# Side-chain changes at a nanobody interface with a gp18 domain protein

The target is a cyanophage baseplate Pam3 plug gp18 domain-containing protein from Gammaproteobacteria, or possibly one domain of it. Its binding site combines aromatic and acidic residues on strands with the neighbouring loops. The binder is a 121-residue nanobody. All structures and binding effects described here are computed, and none is measured.

Target sequence: MKRIPISSEPLQEQSFDFAGRRLRLTLRYNSIGDHWAFDLLDESDNTWLAQGLTLVVGVPMLWRSTLPFFLWLDDLSGVGLDPMGGKDMGSRCLLYIGEKSEVQP

Starting binder: QLQLVETGGGLVKPGGSLRLSCVVSGFSENILKSAWVRQAPGKELEWVSSIILEDGGTYYEDSVKGRFTISTDNAKNTLYLQMSSLKPEDTAVYYCARTSLRNIFNSKVHWGQGTQVTVSS

Co-folded model of the target and the binder:
């Protein structure tokens, strides 16, 4: 899996190449709900692959989609603590992207 | 089944030091990462420190950086937390958490019963 460098900034955006696509990832912190969400755009054809999906630790996000890849939010504590208070992203919580074909169930 | 035992807690004066240990016994699994978490009376669990065993990368919560050091022995069956410059706000039960992962669907977290650290005059 490839690590996506992130920070605790409440709105952040980056573009990168993965699996033959140019992807744009936007992360947003919702201070009212105390959670993070992401948008994912394929910049090659301006197709939205995901909009407003919640980031959670320990769950392969986009796994049940038709996409060949998934997002993984790793909690370094190991105990299933979601990112809270707008501060855990990029420190305790690290974001990864991986190809579904590289993961054995 | 893995068993984890935390030791090394106790009563110490502010500015003092303690070394916590967490020993894994039983049949070994591939441990991907290990962590110390703590819980003070009436408070939620707080992450303290983690080590990624593949590359040895260490990570610390901001309030303990420069004071605490996480490490493992050569066999990686013992996890340590060297605590220095202890403060009353470090008072808590400290837990060792070790994560084994066969794939993202089958991760398991193994916990000890914790060891009490009390920092007071």
């Amino acid at each position: 899996m490839k690590r996506i460098p992130i920070s605790s900034e409440p709105l952040q955006e980056q573009s990168f190449d993965f699996a033959g696509r140019r992807l744009r990832l936007t992360l947003r912190y919702n201070s009212i709900g105390d959670h993070w969400a992401f948008d994912l755009l394929d910049e090659s054809d301006n197709t939205w692959l995901a909009q407003g999906l919640t980031l959670v630790v320990g769950v392969p996000m986009l796994w049940r989609s038709t996409l060949p890849f998934f997002l993984w939010l790793d909690d370094l504590s190991g105990v299933g603590l979601d990112p809270m208070g707008g501060k855990d992203m990029g420190s305790r919580c690290l974001l990864y992207i991986g190809e579904k074909s590289e993961v054995q169930p | 089944q893995l068993q984890l035992v935390e030791t090394g807690g106790g009563l110490v004066k502010p500015g003092g030091s303690l070394r916590l240990s967490c020993v894994v016994s039983g049949f070994s699994e591939n441990i991907l990462k290990s962590a110390w978490v703590r819980q003070a009376p009436g408070k939620e669990l707080e992450w303290v420190s983690s080590i990624i065993l593949e590359d040895g990368g260490t990570y610390y919560e901001d309030s303990v950086k420069g004071r605490f050091t996480i490490s493992t022995d050569n066999a990686k069956n013992t996890l340590y937390l060297q605590m220095s410059s202890l403060k009353p706000e470090d008072t808590a039960v400290y837990y060792c958490a070790r994560t084994s992962l066969r794939n993202i669907f089958n991760s398991k977290v193994h916990w000890g019963q914790g060891t009490q650290v009390t920092v007071s005059s």

Numbering is sequential along each chain and follows no antibody scheme. Residues belong to the binder unless assigned to the target. Each variant is made from, and compared with, the baseline, meaning the best design so far.

## Around the target's D74–V79 segment

In this binder, S50D is predicted to reduce binding. S50, in CDR2, rests against target L76 and hydrogen-bonds to its backbone. The variant cannot be placed reliably on the target, but a charged carboxylate plausibly makes a poor substitute for a small neutral hydroxyl here.

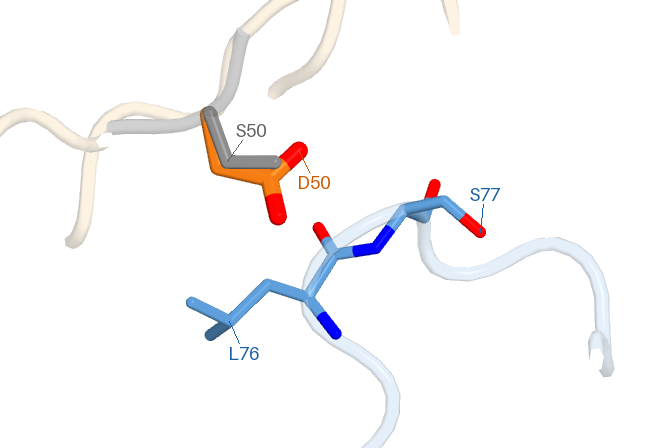
S50D overlaid on the baseline pose near target L76 and S77, with the old side chain gray, the new one orange and target residues blue. In every panel, a dashed line is a polar contact in that particular model; a bond that most other predictions lack is treated as absent in the text.

According to the structural model, K33R, S50L and F105D together greatly decrease binding. K33, in CDR1, forms a salt bridge with target D74 and a hydrogen bond to the target D75 backbone, while F105, in CDR3, lies against target P60, W63 and P105. No dependable complex emerges, and the loss cannot be divided among the changes.

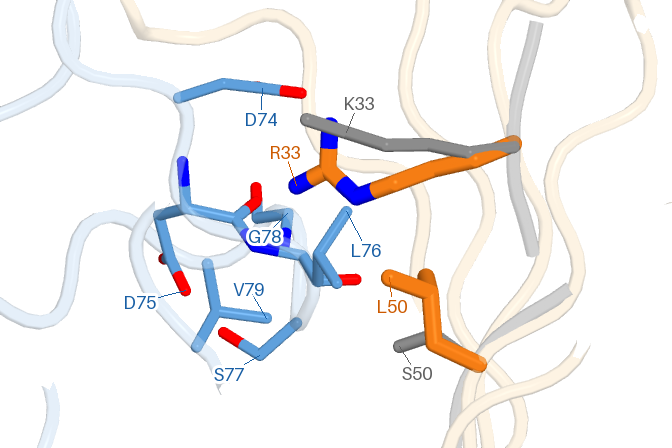
K33R and S50L overlaid on the baseline pose beside target D74 through V79.

The next variant carries K33L, N103P and V109I, and the predicted outcome is a decline. Leucine cannot keep the salt bridge to target D74, and proline may forfeit the hydrogen bond from N103 to the target Q104 backbone. Both explanations are tentative because the new binding geometry is uncertain.

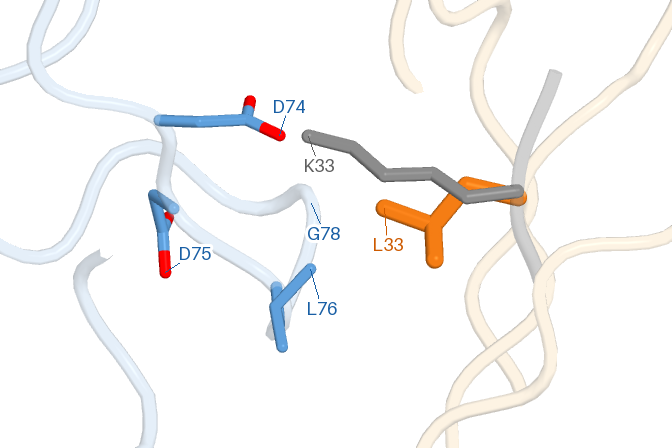
K33L beside target D74, D75, L76 and G78.

Relative to the baseline, V109T greatly improves predicted binding. This CDR3 valine touches target G78. Threonine keeps that contact and adds a hydrogen bond to the glycine backbone. The gain probably comes from offering a polar partner to exposed main chain with almost no change in shape. V109T is carried forward.

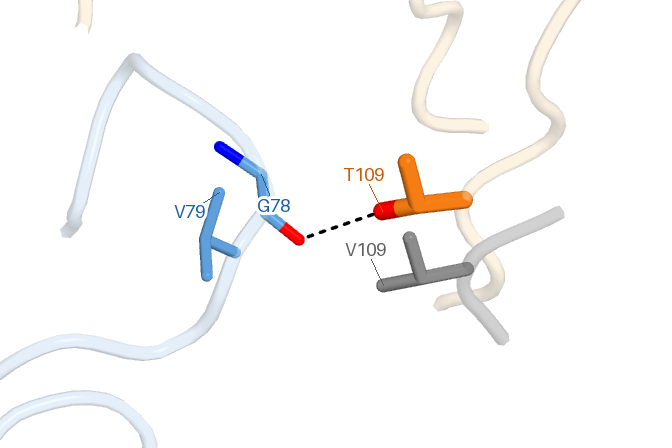
V109T beside target G78 and V79.

## The aromatic patch and adjacent strand

For K33Y, F105L and S107R together, the computed verdict is favorable. Y33 lies along target D74 to L76 and keeps the hydrogen bond to the target D75 backbone. R107, replacing a serine without a stable contact, leans on target W72 and takes over the salt bridge to target D74. L105 retains target P60, W63 and V103 and reaches target F70 and W72.

Fuller coverage of this hydrophobic patch may outweigh the contacts lost, including N103 with target Q104 and T109 with target G78, although no single change can be credited. All three enter the baseline.

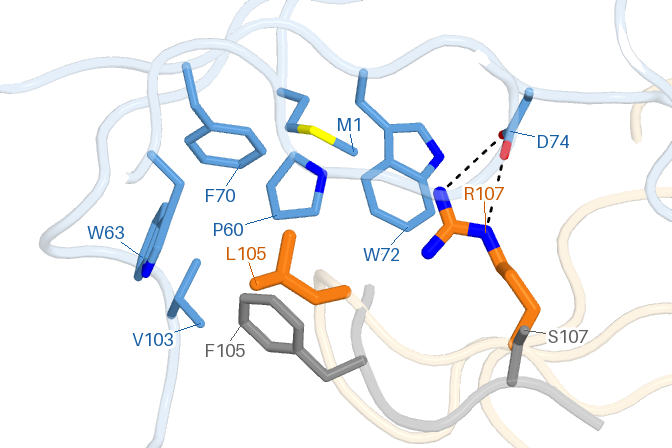
F105L and S107R among target P60, W63, F70, W72 and D74.

The predicted consequence of T99G, I104P and R107P for complex formation is a loss. G99 gives up a marginal contact, and P104 meets target F70, W72 and V103. P107 still touches target W72 but has no salt bridge, and Y33 loses its packing against target D74 and D75. The missing charge pair and a loop constrained by two prolines could both contribute.

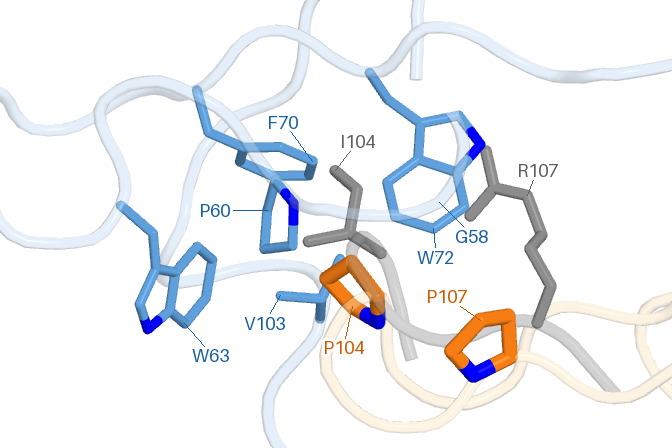
I104P and R107P near target F70, W72 and V103, with the old binder overlaid on the new pose.

In this binder, Y33L is expected to reduce binding sharply. Leucine keeps only target L76, losing the contacts with target D74 and D75, and Y59 loses its hydrogen bond to target R3. Restored hydrogen bonds from N103 and T109 apparently do not compensate. A purely aliphatic side chain may suit this acidic stretch poorly.

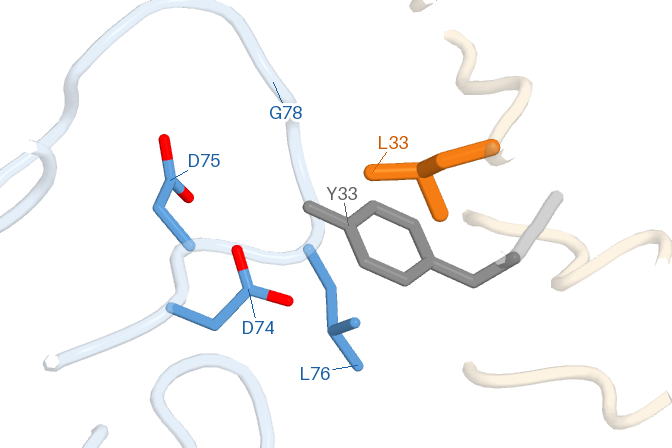
Y33L beside target D74, D75, L76 and G78.

## The CDR2 face and flanking contacts

In the model, A35T, S50Y and I104M strongly decrease binding. The small A35 and S50 sit against target S77 and L76 respectively, while I104 touches target M1, E102 and V103. Crowding of the target loop is plausible, but there is no reliable complex in which to check it.

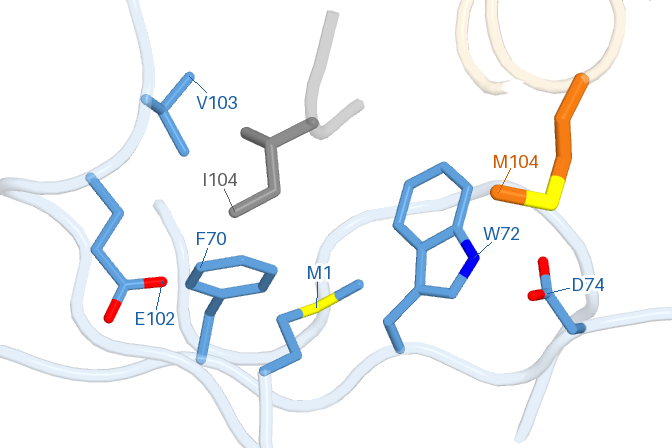
I104M overlaid on the baseline pose near target M1, E102 and V103.

With D55E, Y59L and L105F introduced, the predicted outcome is a steep decline. In the baseline, D55 forms a salt bridge with target R3, and Y59 hydrogen-bonds to that arginine while covering target L76, S91 and L94. The variant's placement is unresolved. Earlier baselines accommodate F105, which casts some suspicion on the CDR2 changes without isolating either.

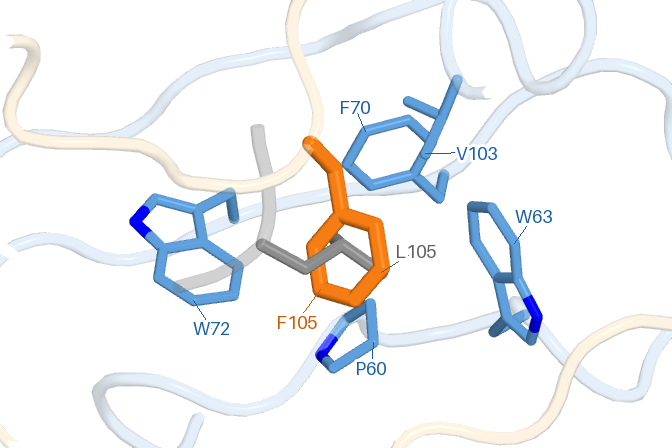
L105F among target P60, W63, F70, W72 and V103.

What S50F does to predicted binding is reduce it severely. Phenylalanine removes the hydroxyl that bonds to the target L76 backbone and adds a large ring. No credible binding arrangement results, consistent with a position that needs a small, neutral, polar residue.

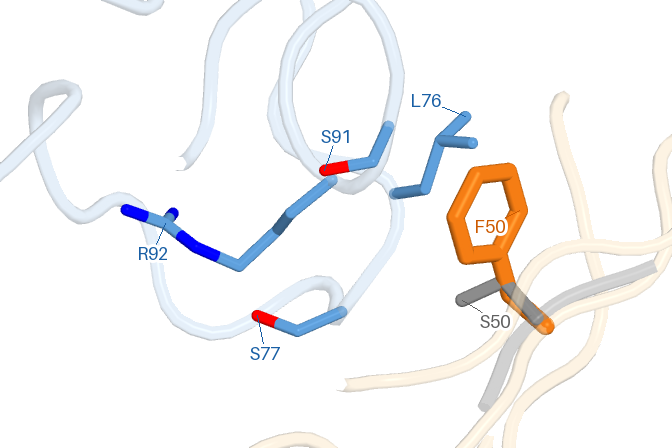
S50F overlaid on the baseline pose near target L76, S77, S91 and R92.

Evaluated together, Y33N, Y59F and I104T are predicted to be neutral, and they are not retained. N33 touches only target L76, and T104 only target V103. F59 keeps the ring contacts but loses the hydrogen bond to target R3, while framework V37 gains target S77. Asparagine loses the same contacts as leucine at position 33, so those contacts alone cannot explain the Y33L result. Polarity or the accompanying changes may compensate.

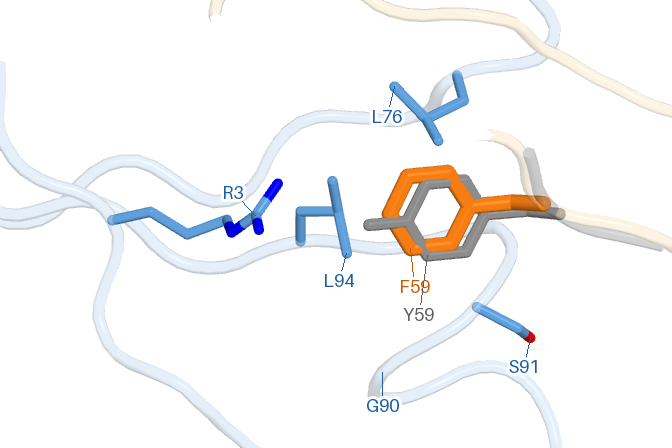
Y59F beside target R3, L76, S91 and L94.

## CDR3 and the interface periphery

For L101Y, R102D and N106H, the modelled consequence for complex formation is a gain. None of these CDR3 positions holds a persistent target contact before or after. Elsewhere, V37 gains target S77, T109 regains target G78, and W47 loses target S91. An indirect effect on loop shape or charge is possible, but the contacts do not establish a cause. All three changes are carried forward.

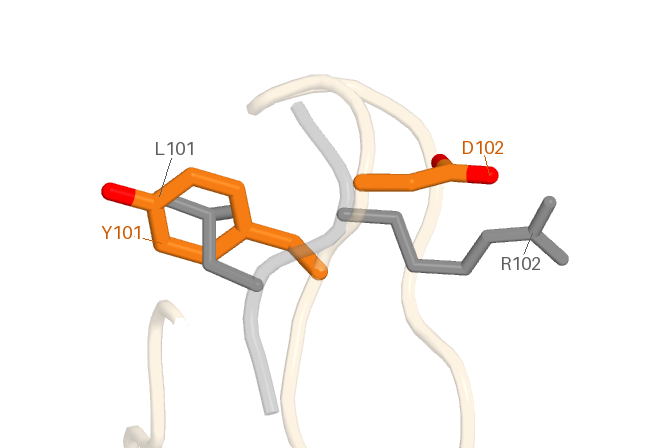
L101Y and R102D, with no target residue near enough to draw.

In this binder, D55E, L105G and R107Y are predicted to weaken binding greatly. E55 turns a glancing contact with target R3 into a salt bridge. However, G105 leaves the hydrophobic patch, Y107 touches target W72 without pairing with target D74, and I104 loses target M1 and V103. The new charge pair seems unable to offset these CDR3 losses.

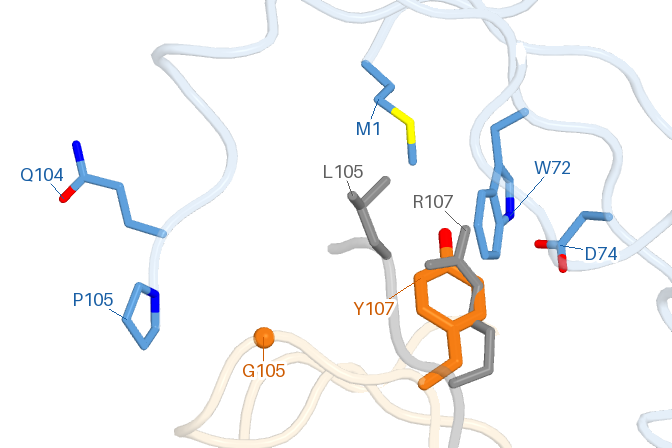
L105G and R107Y near target M1, W72 and D74, with the old binder overlaid on the new pose.

According to the model, A97S leaves binding essentially unaffected. At the base of CDR3, alanine only grazes target S77, whereas serine hydrogen-bonds to its backbone. The bond may merely repay the cost of removing water from the hydroxyl. The baseline keeps A97.

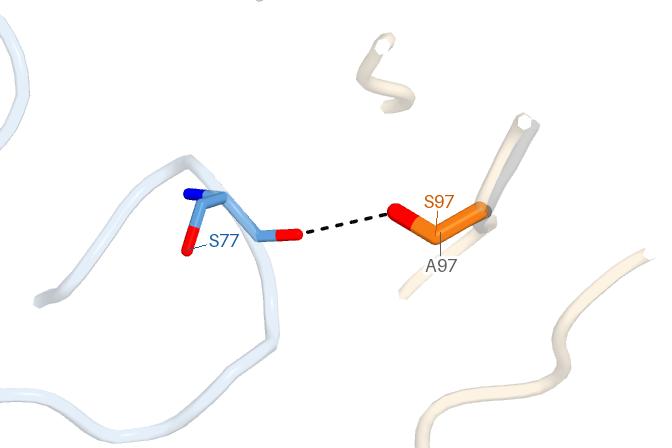
A97S beside target S77.

When L105G is made alone, the predicted outcome is a decline. Contacts with target P60, W63, F70, W72 and V103 give way to a faint touch on target Q104, and I104 again loses target M1 and V103. Leucine thus appears both to cover the patch and to position its neighbour.

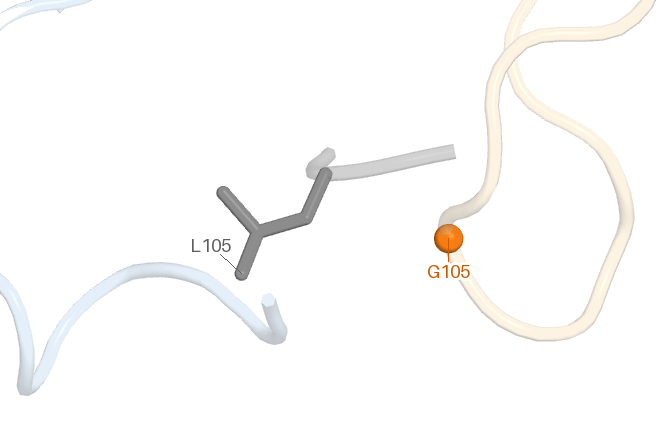
L105G with the old binder overlaid on the new pose and no target residue near enough to draw.

Relative to the baseline, L53W, S100D and H106R do essentially nothing to predicted binding, and they are not kept. Neither the old nor the new residues engage the target steadily, which may explain the tolerance, although I52 loses its contact with target L76.

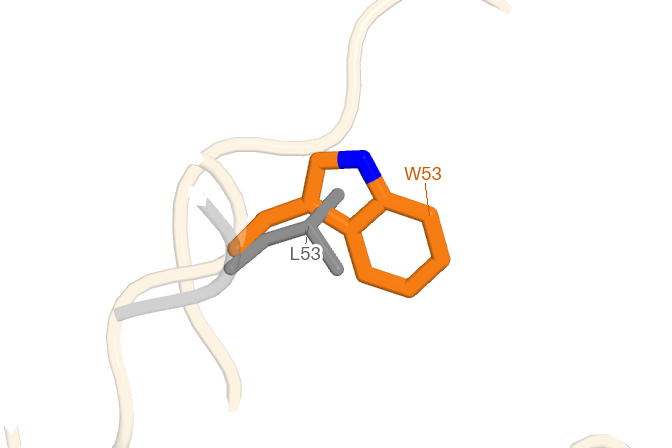
L53W, with no target residue within drawing range.

## Contacts with target W72 and the L76–G78 loop

For S34M, L105G and T109S, the computed verdict is strongly unfavorable. Position 34 has no stable target contact in either form, G105 only brushes target W72, and S109 scarcely reaches target G78. The loss exceeds that of L105G alone, suggesting a further cost from the bulkier M34, the missing threonine methyl, or both.

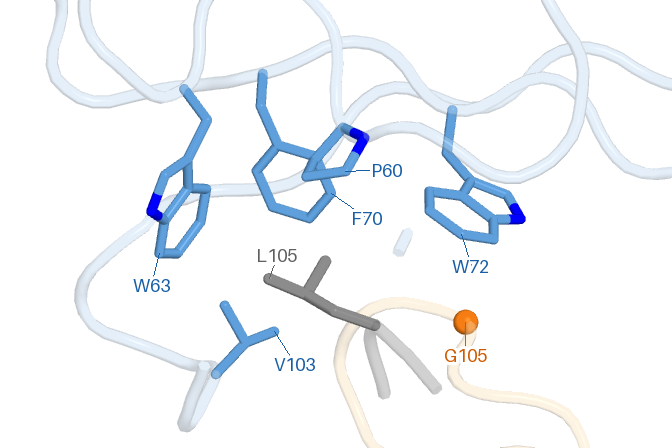
L105G beside target P60, W63, F70, W72 and V103.

The predicted consequence of S50L for complex formation is a large loss. The leucine side chain cannot reproduce serine's hydrogen bond to the target L76 backbone, and the complex is left poorly defined. As with phenylalanine, added hydrophobic bulk seems unsuited to this position.

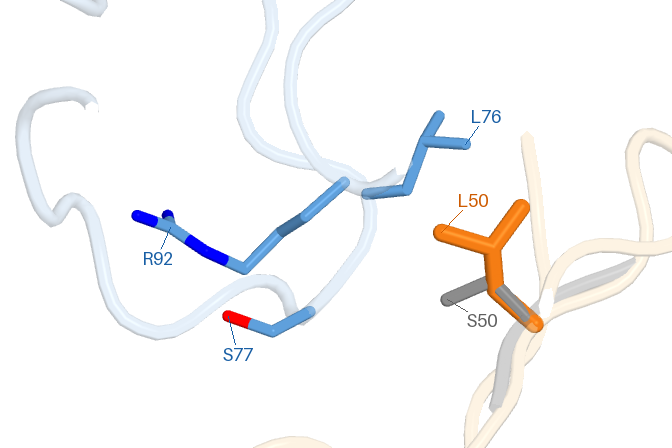
S50L overlaid on the baseline pose near target L76, S77 and R92.

## The whole interface

The best design carries K33Y, L101Y, R102D, F105L, N106H, S107R and V109T. It is predicted to bind far better than the starting design, with a confidently modelled interface.

Final binder: QLQLVETGGGLVKPGGSLRLSCVVSGFSENILYSAWVRQAPGKELEWVSSIILEDGGTYYEDSVKGRFTISTDNAKNTLYLQMSSLKPEDTAVYYCARTSYDNILHRKTHWGQGTQVTVSS

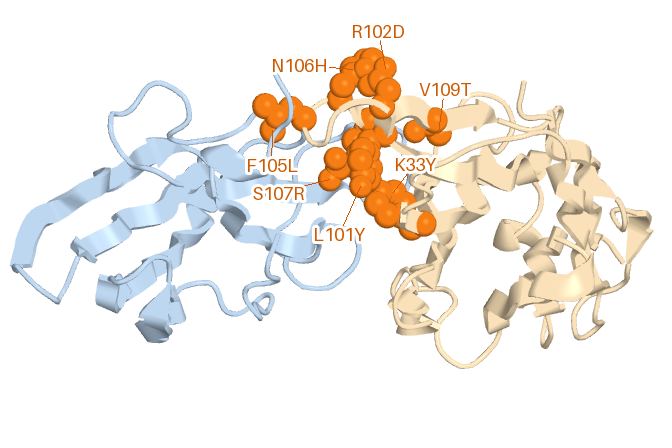
The final complex, with the target pale blue, the binder pale orange and side chains that differ from the start as orange spheres.

Along the target's L76–V79 loop, the predictions favor serine at binder position 50 and threonine at 109, surrounded by hydrophobic framework residues and an aromatic ring at 59. T109 still touches target G78 in the final model, although its initial hydrogen bond does not persist. At the target's aromatic patch and adjacent D74, they favor the combination of leucine at 105, arginine at 107 and tyrosine at 33.

The predictions disfavor bulky or acidic residues at 50, leucine at 33 and glycine at 105. Variants that replace R107 also fare worse, though always alongside other changes. An added hydrogen bond or salt bridge does not guarantee a predicted gain, while CDR3 residues without direct target contacts can still matter.